The starting design is an antibody Fv modelled against a phosphopantetheine-binding protein from Gammaproteobacteria.

Target: TRALGECRHEPSAEEPLEAHEQALAECLEAVLKRPVRRREASFFSLGGDSLLATRLLAGIRERFGVRLGMADFYRQPTLAGLARHLQAQTVEIEETQLEEGVL

Starting design: VH: QVQLQQSGAELMNPGASVKISCKSTGYSFELAIMEWVKQRPGHGLEWMGEIFVFLGSINHNEKFKGKAIFTADASSNTAYMELSSLTSEDSAVYYCARFDLLTPELDHYWGQGTLVTVSA VL: DVLMTQTPLSLPVSLGDQASISCRSSQTLFKFKILQGPEWYLQKPGQSPKLLIYKRGGETSGVPDRVSGSGSGTDFTLKISRVEAEDLGVYYCFQFFNGQATFGGGTKLEIK

Modelled complex:
Amino acid sequence: TRALGECRHEPSAEEPLEAHEQALAECLEAVLKRPVRRREASFFSLGGDSLLATRLLAGIRERFGVRLGMADFYRQPTLAGLARHLQAQTVEIEETQLEEGVL
Amino acid sequence: QVQLQQSGAELMNPGASVKISCKSTGYSFELAIMEWVKQRPGHGLEWMGEIFVFLGSINHNEKFKGKAIFTADASSNTAYMELSSLTSEDSAVYYCARFDLLTPELDHYWGQGTLVTVSA
Amino acid sequence: DVLMTQTPLSLPVSLGDQASISCRSSQTLFKFKILQGPEWYLQKPGQSPKLLIYKRGGETSGVPDRVSGSGSGTDFTLKISRVEAEDLGVYYCFQFFNGQATFGGGTKLEIK
């Protein structure tokens, strides 16, 4: 049950993380040293700072091969935001190209 | 606007070391990724590695680990690459390139190249 | 460890022709519903390389709409719908994955 306009502490019930979201969560966890379970939890609320953000972007570069800037990260500094940025840097996704596991 | 000025051509003896500089003008390159690329005559481009200036962390092409050392001095806006134990295989033009973490529009700047010639 | 094989090595064209340059990686770099397409670079004679395409859709500053990238899996293509003199030079594809990067061998776009 939801109450309109109310500030609530109710836990988010979210879909299980997709494979790319799990990989991003691992990058976040490596930097924050704590689990990242919610797509909308702020990196900074979880103990992140600007140094850790730089380390995160370096890790994302290394793992995914993409160049993500600090300004774009700060606009939505969450797992969901990172996932959106990664998807925005691709032209097309075809299901036959999806692989399971790590290359 | 950002411009990259590399140090001048070098003629080196085998076994020596050389340090190439890449000075960036314009706004602070502290949040830059500085990359190094090798181009031998008659060959294509070869990525050597990169350094995250703020962190000092490095991604090396494994082929050049032990051959090339990357450093950066944020106070002088200068990146460096040192090549050691030079051989004729190291004769090439070496480029530096800059990506900025602050600008999501993928500003990408290249130096003019530094010719290194290792005598036989 | 990833090899990037470009074809053709040389592509002679007339101005106004369509040009198509292929780049094949030795292994699939995509794992997570996210395509990690190559970057494309152009090196004009006597000049430093220039980044043309960071995203396969061709949205980099100063690159005309007639230049576009596409592809999936291990097979990628750079297309130029109408070649102009400013397009001549050597094209390189480039992949970065797991902290390692590789340029393709290059494709020289030149006048017949």

H: and L: mark the binder's heavy and light chains, and unprefixed residues are the target's. Numbering is sequential along each chain.

The heavy chain sits against the target helix carrying T54, A58 and R61, while H:E35, H:E50 and L:E39 form salt bridges in the R61 and R67 region. CDR-L1 reaches across F64 toward I93 and L98. All structures and binding effects here are computed predictions, not laboratory measurements. Each candidate is made from the parent sequence, the best design so far.

## Candidate 1

Problem: L:F96, in CDR-L3, rests against R61, E62 and G65. What consequence does L:F96D have for binding?

Solution: Predicted binding weakens, and no reliable pose emerges. Aspartate probably sacrifices aromatic packing while bringing negative charge near E62.

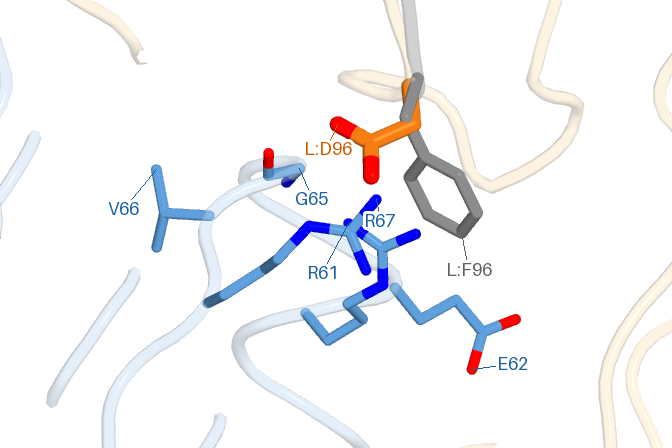
L:F96D laid onto the parent's pose, with the old side chain gray, the new one orange and target residues including R61, E62 and G65 blue. Dashes in these pictures mark polar contacts in a single prediction; the discussion ignores those that don't recur across predictions.

## Candidate 2

Problem: H:E35 pairs with R61 and R67, and H:L101 shares a backbone hydrogen bond with M70. Do H:E35P and H:L101A push affinity up or down?

Solution: Down, by prediction, with the binder's placement uncertain. Proline removes the charge and may distort CDR-H1, though the shorter alanine could also contribute.

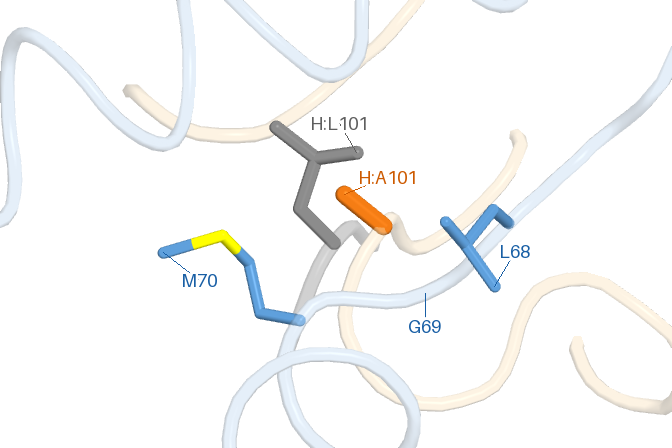
H:L101A beside L68, G69 and M70.

## Candidate 3

Problem: L:L35 lies against I93, while L:F94 grazes R67 and L:G99 grazes E62. Is a variant with L:L35R, L:F94R and L:G99S worth synthesizing for tighter binding?

Solution: No, it is expected to bind worse. Without a dependable pose, one can only suspect that added arginines suit neither hydrophobic I93 nor positive R67.

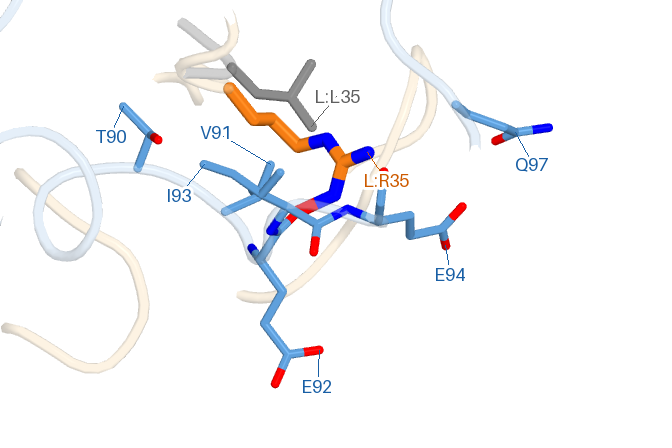
L:L35R with V91, E92 and I93.

## Candidate 4

Problem: L:K33 brushes I93 and L98, L:E39 pairs with R67, and L:F96 covers R61, E62 and G65. Are L:K33P, L:E39Y and L:F96L together deleterious to binding?

Solution: Yes, they are predicted to be, and the complex's geometry is uncertain. Losing an acidic partner for R67 is plausible as a cause, but no substitution is isolated.

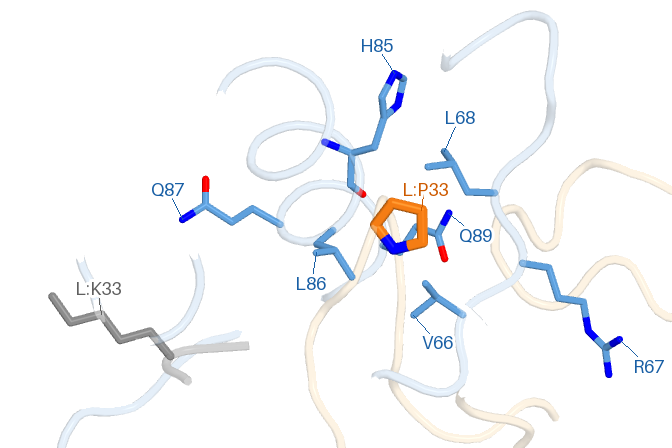
L:K33P laid onto the parent's pose, with R67, L86 and Q89 drawn.

## Candidate 5

Problem: In CDR-H3, H:F99 meets R67 and H:P104 meets D72, while L:K31 in CDR-L1 skims E100. What do H:F99Q, H:P104H and L:K31L do to binding?

Solution: Computed binding is about unchanged, so the parent sequence stays. In a shifted pose, H:Q99 hydrogen-bonds to R61 and R67, L:L31 reaches F64, and H:H104 finds no lasting contact. Gains and losses may cancel.

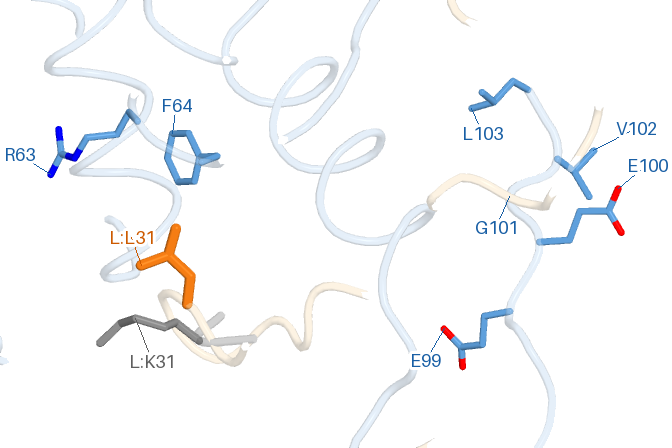
L:K31L with R63, F64 and E100.

## Candidate 6

Problem: L:Q36 hydrogen-bonds to the F64 backbone, L:Y54 to Q89 and the R67 backbone, and L:F96 contacts R61, E62 and G65. Which way do L:Q36F, L:Y54Q and L:F96D move affinity?

Solution: Predicted affinity falls, and no trustworthy pose is found. L:F96D is unfavorable alone and may suffice to explain this.

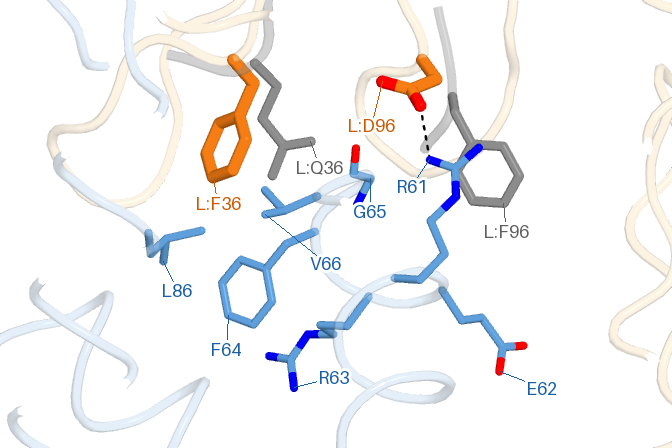
L:F96D and L:Q36F with R61, E62, F64 and G65.

## Candidate 7

Problem: H:F54 leans on L51 and T54, and H:L106 on R67. Is the H:F54L, H:L106Y variant worth making for tighter binding?

Solution: Probably not; modelled binding looks unchanged, and neither substitution is kept. The pose moves, and H:Y106 hydrogen-bonds to D72 and the G69 backbone. H:L54 keeps only L51 and H:F52 leaves R61, perhaps offsetting that gain.

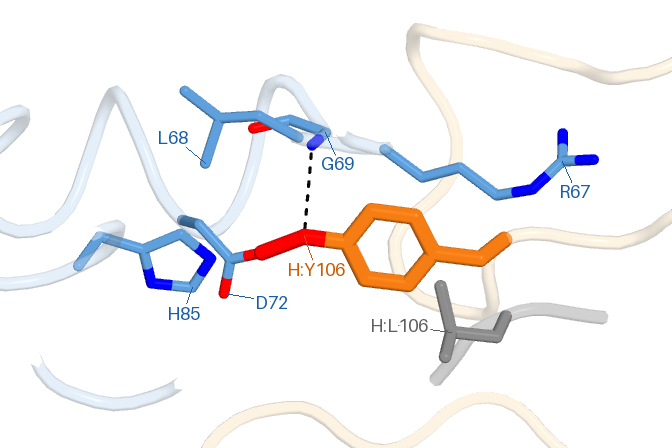
H:L106Y with R67, L68, G69 and D72.

## Candidate 8

Problem: L:G99 makes only glancing contact with E62. Is L:G99S alone deleterious?

Solution: No, it is predicted to be neutral, and it is not kept. Serine still just grazes E62 in a shifted pose. This points toward the arginines as the trouble in candidate 3.

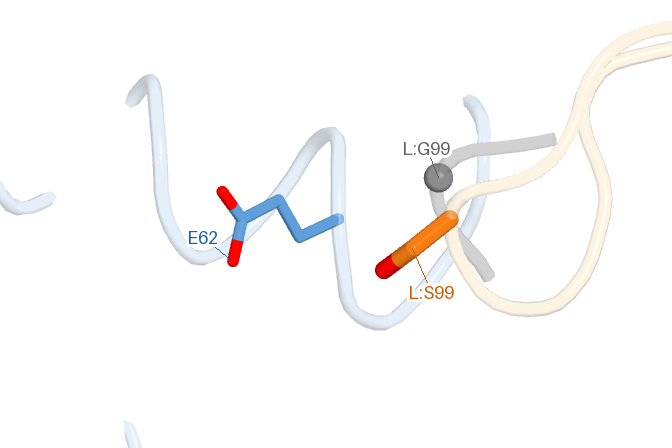
L:G99S beside E62.

## Candidate 9

Problem: H:I33, in CDR-H1, scarcely reaches R61, and L:F30, in CDR-L1, lies against Q97 and L98. What consequence do H:I33Y and L:F30L have?

Solution: Predicted binding becomes much stronger, and both enter the parent sequence. H:Y33 packs against R61, while L:L30 retains L98. As the pose shifts, H:N59 gains a hydrogen bond to E62 and H:E35 loses its bridge to R67. An aromatic ring plausibly suits arginine's flat guanidinium group, but neither substitution can be credited alone.

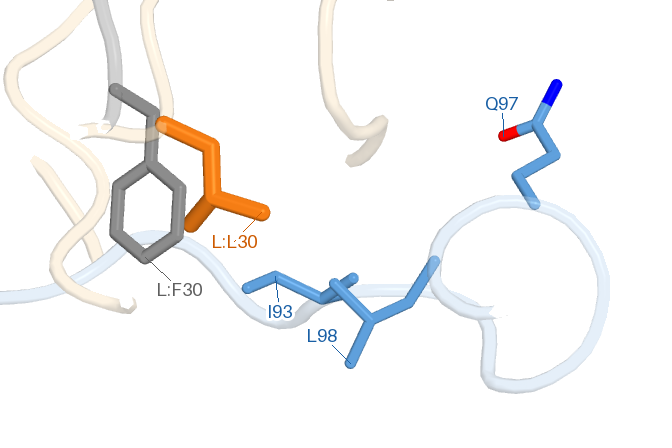
L:F30L with I93, Q97 and L98.

## Candidate 10

Problem: In CDR-L1, L:F32 contacts A19, H20, A23 and F64, L:Q36 now rests on F64, and L:G37 has no stable partner. Do L:F32L, L:Q36P and L:G37L push affinity up or down?

Solution: Up, in the prediction, and all are carried forward. The pose shifts, with L:L32 and L:P36 still on F64 and L:L37 lying along Q89, T90 and V91. Backbone hydrogen bonds join L:L37 to Q89, L:L35 to V91 and L:K33 to I93. Together the substitutions seem to favor pairing with the target's strand, outweighing bonds lost at E62, G65 and R67.

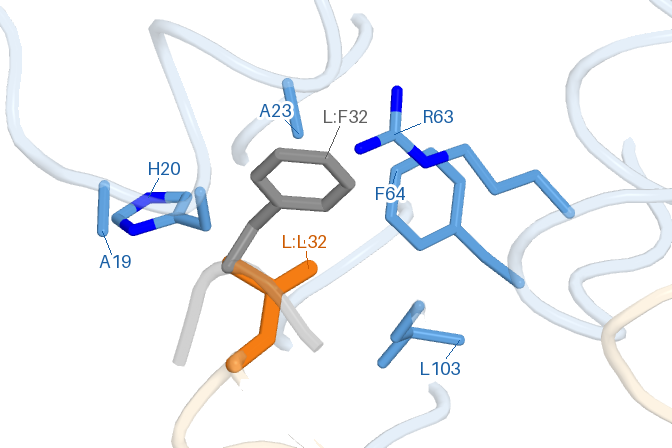
L:F32L with A19, H20, A23 and F64.

## Candidate 11

Problem: H:Y33 packs against R61, H:L101 touches L57 and bonds to the M70 backbone, and L:Y54 rests on R67. Is a variant with H:Y33D, H:L101G and L:Y54F worth synthesizing?

Solution: No, it is expected to bind far worse. In the altered pose H:D33 forms a salt bridge with R61, but H:G101 only skims G69 and A71, and L:F54 loses steady contact. Added charge pairing apparently cannot make up for the combined losses.

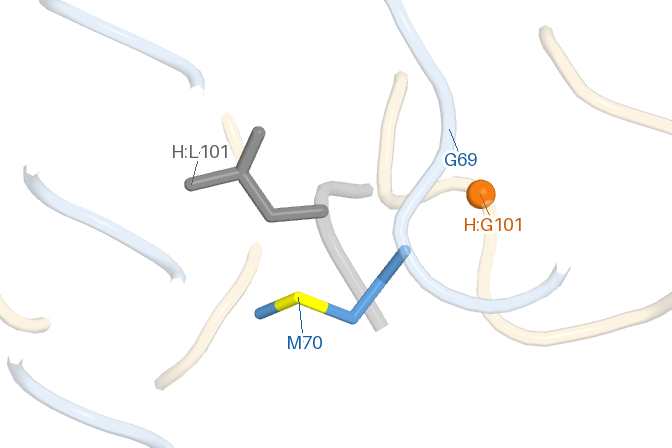
H:L101G near G69 and M70, with the parent laid onto the new pose.

## Candidate 12

Problem: H:F52, in CDR-H2, sits on T54 and A58. Is H:F52L deleterious?

Solution: Yes, severely so in the prediction. Leucine hardly reaches either residue, H:F99 loses R61, and H:L101 loses L57. The larger ring probably fills space against the helix and supports neighboring contacts, so H:F52 stays.

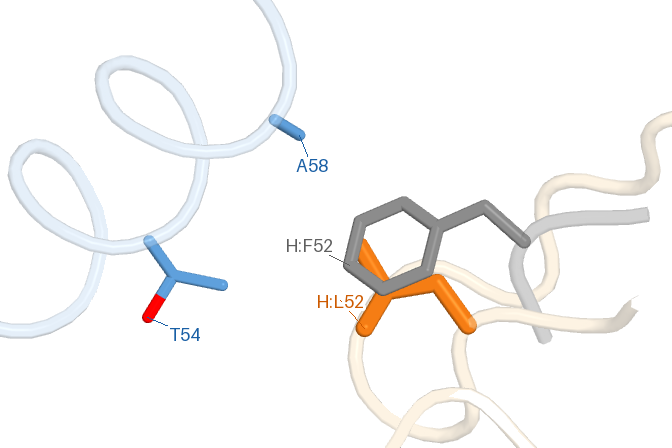
H:F52L beside T54 and A58.

## Candidate 13

Problem: L:L29, in CDR-L1, lightly brushes E100 and V102. What does L:L29D do to binding?

Solution: Computed binding becomes stronger, and the substitution joins the parent sequence. L:D29 forms a salt bridge with R63, and L:Y54 regains hydrogen bonds to R67 and Q89, although H:L101 loses its bond to M70. Giving an underused position a complementary charge likely explains the gain.

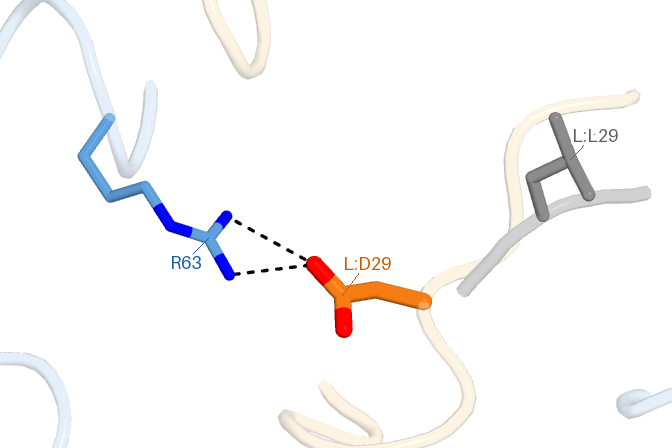
L:L29D beside R63, with the parent laid onto the new pose.

## Candidate 14

Problem: H:L106 now only grazes R67, and L:G99 shares a backbone hydrogen bond with E62. Do H:L106V and L:G99E raise or lower affinity?

Solution: They lower predicted affinity and are dropped. H:V106 has no persistent contact, L:E99 sits close to E62, and L:F97 loses R63. Repulsion between the glutamates is a likely cause, consistent with neutral serine being tolerated earlier, though valine may contribute.

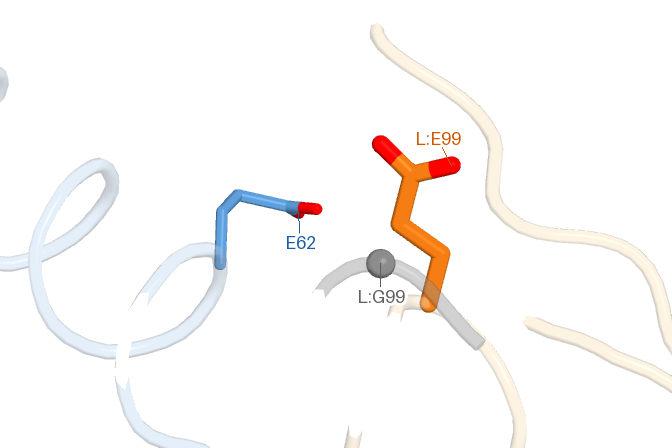
L:G99E beside E62.

## Candidate 15

Problem: H:E105 skims R67, L:I34 nestles against L86, T90, V91 and E92, and L:P36 touches G65. Is a variant with H:E105I, L:I34V and L:P36L worth making for tighter binding?

Solution: No, it is predicted to bind worse. H:I105 packs against R67 and L:L36 against F64 and T90, but L:V34 keeps only T90, and hydrogen bonds to E62 and G65 disappear. Reduced packing along the strand, or loss of proline's rigidity, may outweigh the gains.

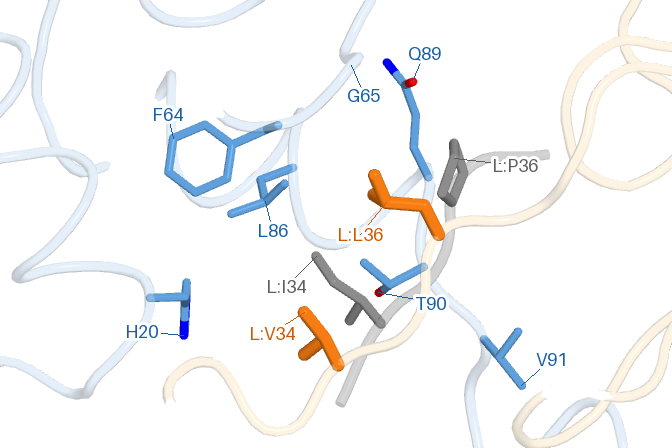
L:I34V and L:P36L with F64, G65, L86, T90 and V91.

## What the target favors

Candidate 13 is the best design, predicted to bind far better than the start. It carries H:I33Y, L:L29D, L:F30L, L:F32L, L:Q36P and L:G37L.

Final design: VH: QVQLQQSGAELMNPGASVKISCKSTGYSFELAYMEWVKQRPGHGLEWMGEIFVFLGSINHNEKFKGKAIFTADASSNTAYMELSSLTSEDSAVYYCARFDLLTPELDHYWGQGTLVTVSA VL: DVLMTQTPLSLPVSLGDQASISCRSSQTDLKLKILPLPEWYLQKPGQSPKLLIYKRGGETSGVPDRVSGSGSGTDFTLKISRVEAEDLGVYYCFQFFNGQATFGGGTKLEIK

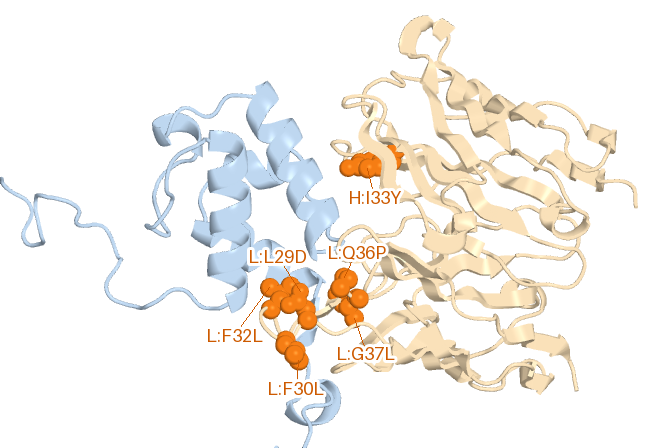
The final complex, with the target pale blue, the binder pale orange and side chains that differ from the start as orange spheres.

Along the target helix, the predictions favor aromatic and bulky hydrophobic side chains: H:F52 on A58, H:L101 and H:L102 on L57, and H:Y33, H:F99 and L:F96 around R61. Acids suit particular arginines, with H:E50 pairing with R61 and L:D29 with R63, while L:Y54 supplies hydrogen bonds to R67 and Q89.

From Q89 to I93, they favor backbone pairing with CDR-L1, supported by aliphatic L:I34, L:L35 and L:L37, with L:P36 retained.

They disfavor leucine at H:F52 and aspartate at L:F96. Less directly, combined substitutions argue against shrinking H:L101 or L:I34, placing an acid at L:G99 beside E62, and adding arginines near I93 or R67.